Mutations in a nanobody designed against a DUF2141 protein

The target is a DUF2141 domain-containing protein from the Caulobacteraceae, and the sequence may represent only one domain of it. The site consists mainly of two loops and the strands beside them. All structures and binding outcomes described here are computational predictions, not measurements.

Target sequence: MLFLAAALLLLTTQAAPADSSVVVTFETGARTGSVMVALYDSEAAYNGGPAVARLAVPADGPVVARFDHLPAGDYAVKAFHDVNGDGRMNANPFGIPIEPYAFSNNAVGNMGPARWAAARFPVSGQTAQTISIR

Starting nanobody: QVQLVESGGGLVQAGGSLRLSCAASGYISSIAVMGWYRQAPGKERELVAGINLIFNFTYYADSVKGRFTISRDNAKNTVYLQMNSLKPEDTAVYYCAARSLRSSRYPYWGQGTQVTVSS

Computed backbone of the complex, before any changes:
Amino acid sequence: MLFLAAALLLLTTQAAPADSSVVVTFETGARTGSVMVALYDSEAAYNGGPAVARLAVPADGPVVARFDHLPAGDYAVKAFHDVNGDGRMNANPFGIPIEPYAFSNNAVGNMGPARWAAARFPVSGQTAQTISIR
Amino acid sequence: QVQLVESGGGLVQAGGSLRLSCAASGYISSIAVMGWYRQAPGKERELVAGINLIFNFTYYADSVKGRFTISRDNAKNTVYLQMNSLKPEDTAVYYCAARSLRSSRYPYWGQGTQVTVSS
Repeated sequence: MLFLAAALLLLTTQAAPADSSVVVTFETGARTGSVMVALYDSEAAYNGGPAVARLAVPADGPVVARFDHLPAGDYAVKAFHDVNGDGRMNANPFGIPIEPYAFSNNAVGNMGPARWAAARFPVSGQTAQTISIR
Repeated sequence: QVQLVESGGGLVQAGGSLRLSCAASGYISSIAVMGWYRQAPGKERELVAGINLIFNFTYYADSVKGRFTISRDNAKNTVYLQMNSLKPEDTAVYYCAARSLRSSRYPYWGQGTQVTVSS
């Protein structure tokens, strides 16, 4: 009788399987450089913490980022298109071209990045996003 | 359509300070960059300071580095230029500018605010 109660408590501690995936297709304006993609698995990570995964996808072909082996949960994507590959973040911000950026769900901010609540999407199994980054 | 309204200009003695404000309204969701230009009589308009609103990095002209600070208040859709240690050569009309990625390589412009620094 007493051994059955202990067995039930042990079943509640197993880790969630990591067999979900996200495929992100980017619709770009320019065909040069790379789209730099970051995937976030929490609001805290999205708001200044580390990405759970990153990819750089060349823009001279189909711009598709695939993230495999993910636990089910909520995710968000931030991306920018490094059009000329120079990586200069502190250059004149009115310079031409301005590097395009985008967020999952094609979410928009107001004079800033999209908020987690607008950018987040649930992931269970295979999940797709199409993001316009122009 | 984006509208920009500057305020905070005026007359100040050399060594003094002013804070300019630029409030944005209209279709502001795509604005990525804001900043300040100035134009003195007989001179071309020049970029003074700018901010990338997505990644929060800033730019300053060499003539204002260490004296001017650009900042933002997201709740008010407003960008500020704090101008300290003002010099007579800072006298100009100051224009707010904003750029969106979607529609144009050229900035939207405010009407300008006069800053006059007396010796």

Residues are numbered sequentially along each chain, without an antibody numbering scheme. In the starting model, the nanobody's three binding loops (CDR1 to CDR3) and some framework residues meet the target around Pro93 and Phe94 in one loop, Met111 in the other, and Tyr101 on a strand. Each step mutates the best design so far, called the template, and is compared with it.

Step 1. Met34 to Phe in CDR1 and Ile54 to Val in CDR2 together are predicted to impair binding. Met34 lies against the target's Met111, and Ile54 against its Tyr101 and Gly112. The mutant cannot be placed reliably, so its contacts are unknown and neither mutation can be singled out. The template is unchanged.

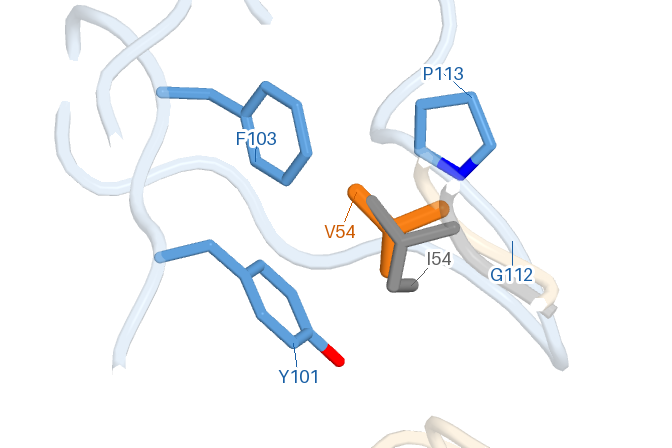
Ile54 to Val near Tyr101, Phe103 and Gly112, with the old side chain gray, the new one orange and target residues blue. The close-ups each come from a single predicted structure, whose polar contacts are dashed; the description keeps to bonds found in a majority of the models.

Step 2. With Phe57 to Arg in CDR2, the modelled interaction gets stronger. Phenylalanine touches the target's Met89 and Asn90, whereas arginine keeps only Met89. A flexible, charged side chain may suit this partly polar edge, but the contacts do not explain the gain. This design becomes the template.

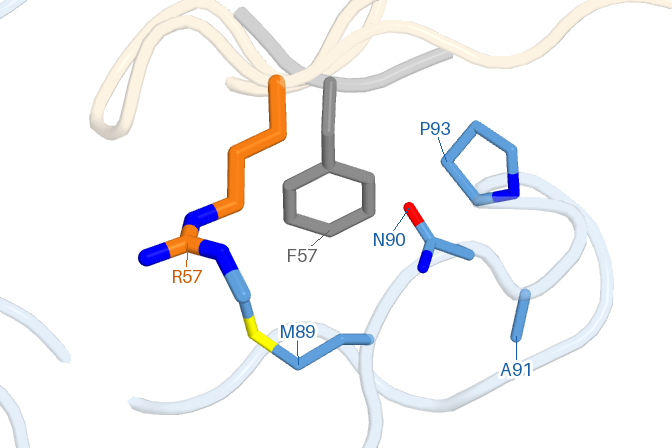
Phe57 to Arg beside the target's Met89, Asn90 and Ala91.

Step 3. Ile28 to Thr in CDR1 comes out ahead in the prediction. Isoleucine rests on the target's Asn110 and Met111. Threonine, also branched but bearing a hydroxyl, keeps the Met111 contact and hydrogen-bonds to Asn110, which probably suits that amide better. The binder's Asn77 and the backbone of its Ser29 also bond to Asn110, while Arg57 bonds to the target's backbone at Arg88. Thr28 is carried forward.

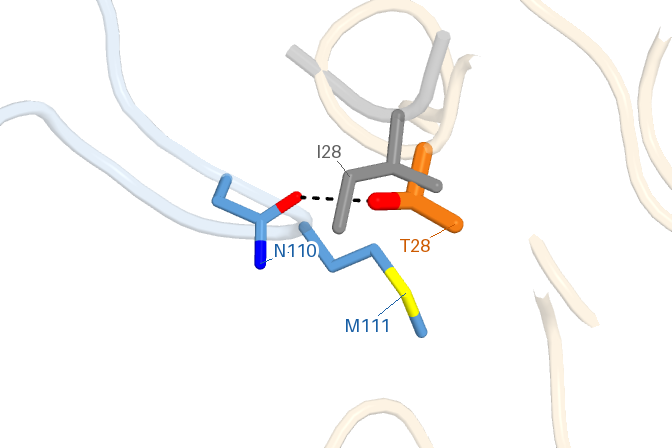
Ile28 to Thr with the target's Asn110 and Met111.

Step 4. Tyr106 to Phe in CDR3 weakens the modelled interaction. Tyrosine has no stable target contact, and phenylalanine reaches the target's Phe94. Although other contacts also form, the binder's Val33 loses Phe94, Ala32 loses Ile98 and Leu47 loses Asn92. The rearrangement seems to cost more than the new aromatic contact returns, and Tyr106 stays.

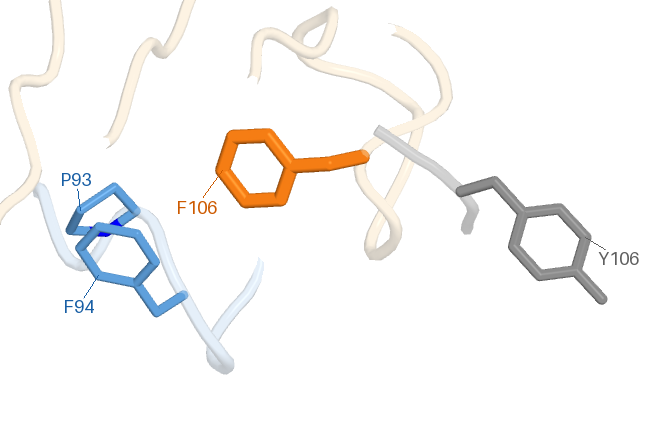
Tyr106 to Phe near the target's Pro93 and Phe94, with the old binder laid onto the new pose.

Step 5. Gly35 to Arg in CDR1 falls far behind in the prediction. Glycine only grazes the target's Phe94, while arginine hydrogen-bonds to the backbone of Pro93. However, the binder's Val33 loses both Pro93 and Phe94, and Ala32 loses Tyr101. So long a side chain probably crowds the target loop, and it is discarded.

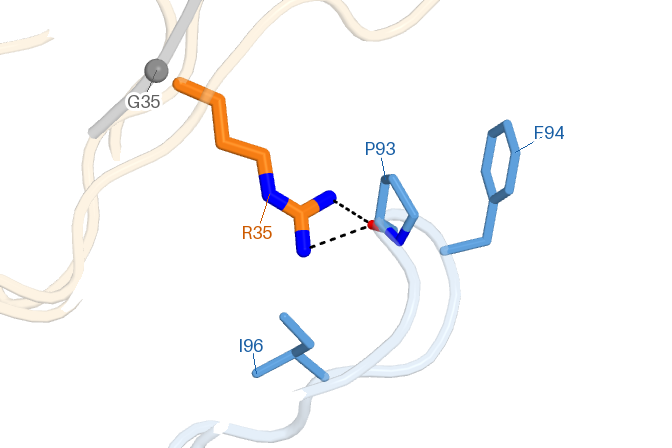
Gly35 to Arg beside the target's Pro93, Phe94 and Ile96.

Step 6. Combining Tyr59 to Glu in CDR2 with Tyr106 to Phe is predicted to impair binding. Tyr59 covers the target's Ala91, Asn92 and Pro93; glutamate touches Asn92, Pro93 and Phe94, and the binder's Asn52 gains a hydrogen bond to the Ala91 backbone. Phe106 makes no lasting contact, and the binder's Ala32 and Val33 again lose packing. Since Phe106 is unfavorable alone, glutamate need not be responsible. Neither is adopted.

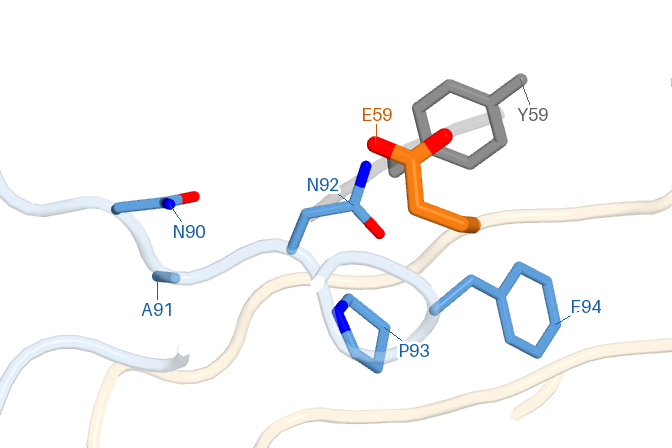
Tyr59 to Glu along the target loop from Asn90 to Phe94.

Step 7. Leu101 to Phe in CDR3 leaves predicted binding about the same. Leucine contacts the target's Ile98 and Tyr101. The larger ring keeps Tyr101 and exchanges Ile98 for Pro100 and Arg134, while the binder's Arg57 loses its backbone bond. Either hydrophobic side chain appears to fit, and the template keeps leucine.

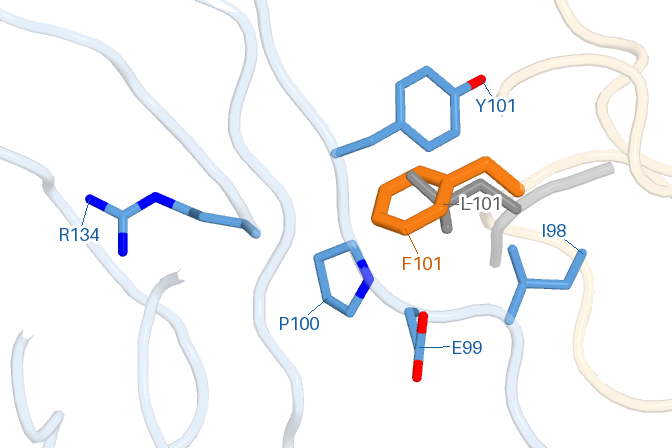
Leu101 to Phe among the target's Ile98, Pro100, Tyr101 and Arg134.

Step 8. Arg99 to Tyr in CDR3 comes out roughly level in the prediction. Arginine hydrogen-bonds to the target's backbone at Phe94 and Ile96 and lies against Phe94 and Ile98, whereas tyrosine merely brushes Ile98. New packing by the binder's Phe55 and Ser104 may compensate, but other contacts vanish too, so the tolerance is not fully explained. Arg99 remains.

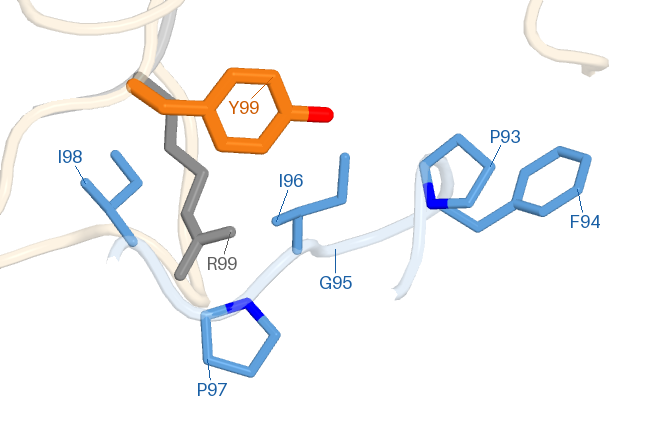
Arg99 to Tyr beside the target loop from Pro93 to Ile98.

Step 9. The modelled interaction gets weaker with Leu53 to Val and Arg57 to Lys, both in CDR2. Valine, like leucine, touches the target's Met111. Lysine keeps the positive charge but loses arginine's bond to the target's Arg88 backbone, and the binder's Ser29 no longer bonds to Asn110. The shorter hydrophobic side chain or the missing guanidinium group could be the cause. Both mutations are dropped.

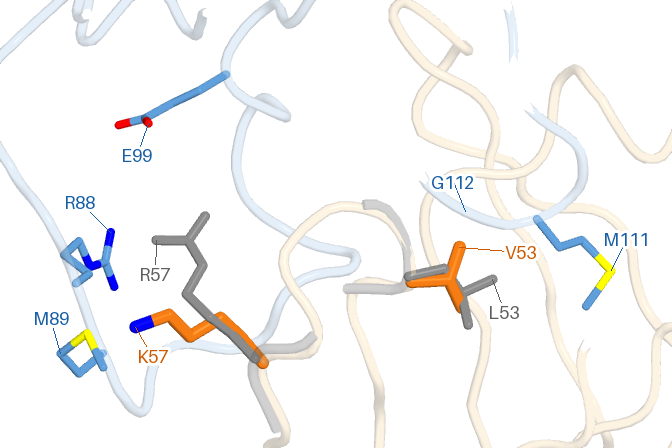
Leu53 to Val and Arg57 to Lys, with the target's Arg88, Met89, Met111 and Gly112.

Step 10. Met34 to Phe, now alone, comes out behind in the prediction. Both side chains contact the target's Met111, but with phenylalanine the binder's Ala24 loses that residue, Tyr59 loses Ala91 and Arg57 loses its backbone bond. A rigid ring presumably fits less easily than flexible methionine, which may also have contributed in step 1. Met34 is retained.

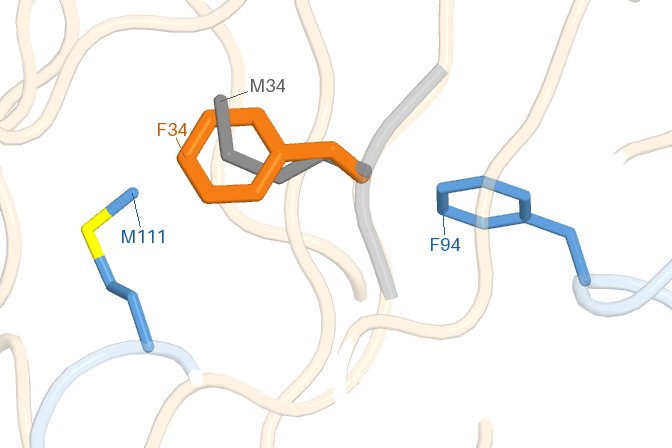
Met34 to Phe with the target's Phe94 and Met111.

Step 11. Ala32 to Phe in CDR1 with Ala97 to Asp in CDR3 is predicted to impair binding greatly. Phe32 keeps alanine's contacts with the target's Ile98 and Tyr101, but Asp97 gives up the contact with Phe94. The binder shifts, and its Val33 loses Pro93, Phe94 and Ile98. Added bulk, or a charge beside a hydrophobic ring, could each account for this. Both alanines stay.

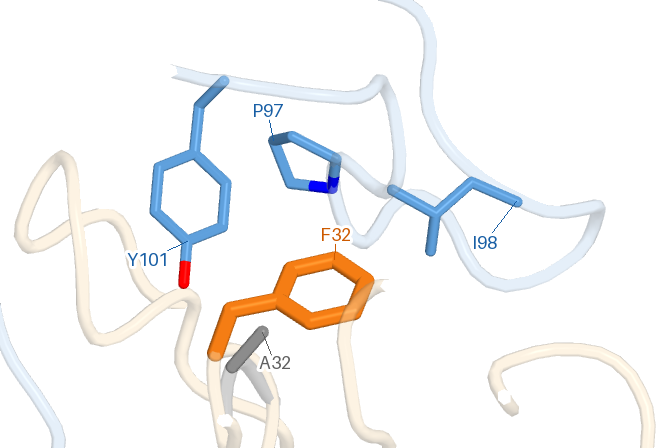
Ala32 to Phe near the target's Pro97, Ile98 and Tyr101.

Step 12. Gly35 to Asn together with Tyr59 to Glu is predicted to improve binding. Where glycine scarcely meets the target, asparagine hydrogen-bonds to the Pro93 backbone, as arginine did but with far less bulk. Glutamate trades tyrosine's contacts with the target's Ala91 and Asn92 for Phe94 and keeps Pro93. The binder's Asn52 bonds to the Ala91 backbone, as in step 6, and Ile54 reaches Phe103, although Ala32, Val33 and Met34 each lose a contact. Neither mutation is tested alone, so the gain belongs to the pair, and both enter the template.

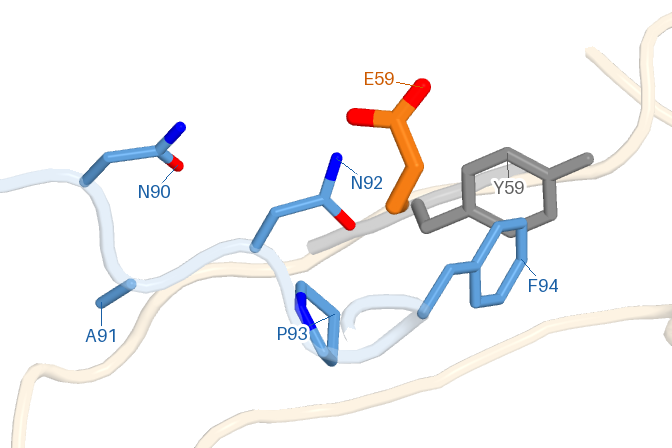
Tyr59 to Glu with the target's Ala91, Asn92, Pro93 and Phe94.

Step 13. Ser100 to Pro in CDR3 makes the modelled interaction much weaker. Serine lightly touches the target's Ile98, and proline has no stable contact. The binder's Arg102 gains a bond to the target's Arg134 backbone, but Ala32, Ile54 and Phe55 lose Tyr101, Phe103 and Phe80, respectively. Proline restricts the backbone and may reshape CDR3 enough to disturb this aromatic packing. Serine is kept.

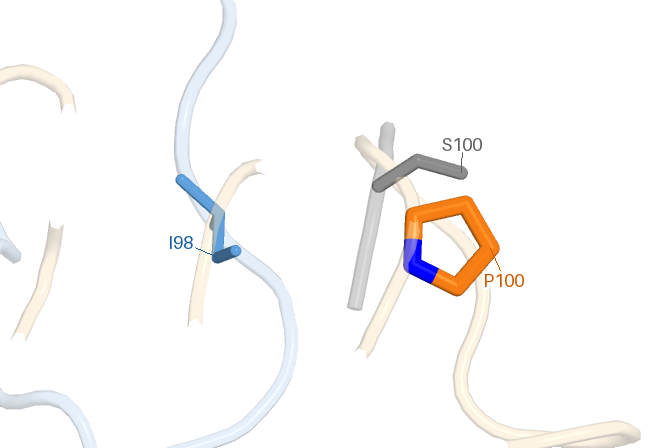
Ser100 to Pro near the target's Ile98.

Step 14. Ile31 to Tyr in CDR1 lands far behind in the prediction. Isoleucine sits against the target's Met111, and the mutant yields no trustworthy pose. The larger ring may not fit there, though no contacts are available to confirm this. The template stands.

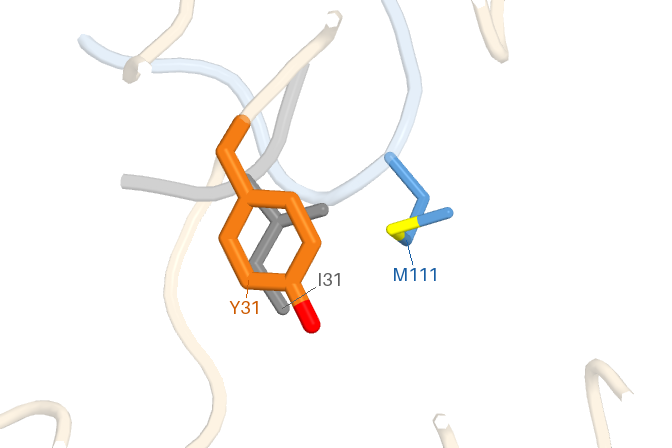
Ile31 to Tyr beside the target's Met111.

Step 15. Gly50 to Phe in CDR2 sharply weakens the modelled interaction. Glycine just reaches the target's Pro93 and Phe94, and phenylalanine forms no stable contact. The binder's Asn35 and Asn52 lose their bonds to the target backbone, and Val33 loses Pro93. The ring probably takes space that the target loop needs, and it is not adopted.

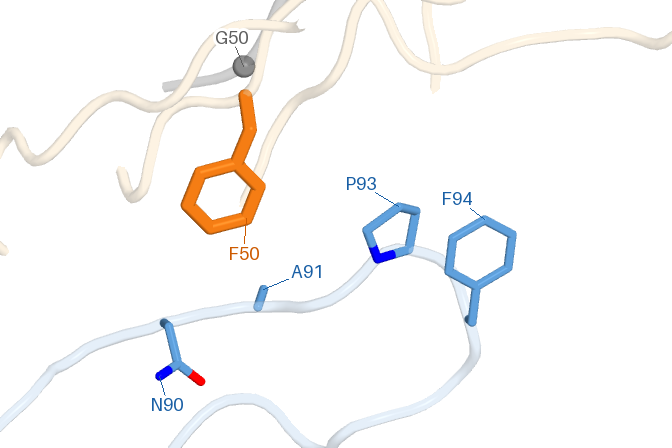
Gly50 to Phe with the target's Asn90, Ala91, Pro93 and Phe94.

Step 16. Gly50 to Thr with Ser104 to Asn in CDR3 is predicted to impair binding severely. Threonine packs against the target's Phe94, but the same Asn35, Asn52 and Val33 contacts disappear as in step 15, suggesting that even a modest side chain crowds position 50. Ser104 touches the target's Pro97 and Ile98 and bonds to the Ile98 backbone, all of which asparagine loses. Either mutation may contribute, and neither is kept.

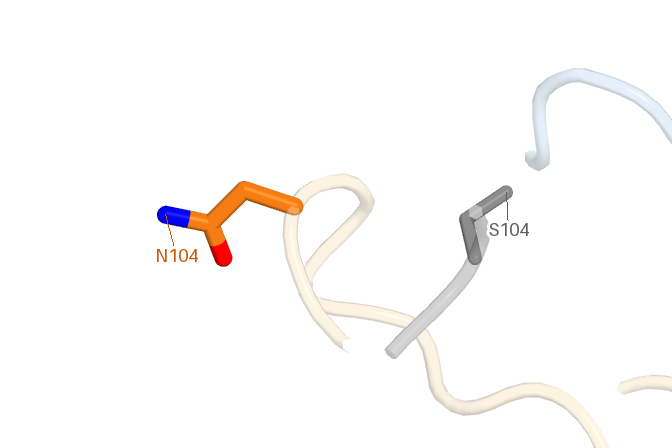
Ser104 to Asn, with the old binder laid onto the new pose and no target residue close enough to draw.

The best design is the template from step 12, carrying Ile28 to Thr, Gly35 to Asn, Phe57 to Arg and Tyr59 to Glu. It comes out far ahead of the starting nanobody in the prediction, and its interface is modelled with confidence.

Final nanobody: QVQLVESGGGLVQAGGSLRLSCAASGYTSSIAVMNWYRQAPGKERELVAGINLIFNRTEYADSVKGRFTISRDNAKNTVYLQMNSLKPEDTAVYYCAARSLRSSRYPYWGQGTQVTVSS

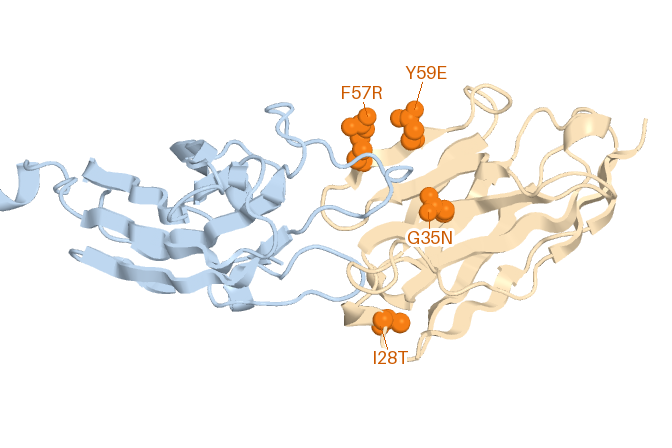
The final complex, with the target pale blue, the binder pale orange and side chains that differ from the start as orange spheres.

Around the target's Met111, the predictions favor aliphatic packing from the binder's Ile31 and Leu53, bordered by hydrogen bonds from Thr28, Ser29 and Asn77 to Asn110 and from Arg72 to the Met111 backbone. The target's aromatic Phe80, Tyr101 and Phe103 are covered by the binder's Ala32, Ile54, Phe55 and Leu101, with phenylalanine also tolerated at 101.

Along the target loop from Ala91 to Ile98, the predictions favor compact polar side chains that reach the backbone, namely Asn35, Asn52 and Ser104, with Val33 and Leu47 supplying hydrophobic contact. Glu59 is favored in combination with Asn35, and arginine is preferred to phenylalanine at 57. Arg99 also bonds to this loop, although tyrosine fares about as well.

The predictions argue against aromatic rings at binder positions 31 and 34, arginine at 35, anything larger than glycine at 50, proline at 100, removal of the Tyr106 hydroxyl, and Phe32 paired with Asp97. Against this target, a new contact appears to help only when the surrounding packing largely survives it.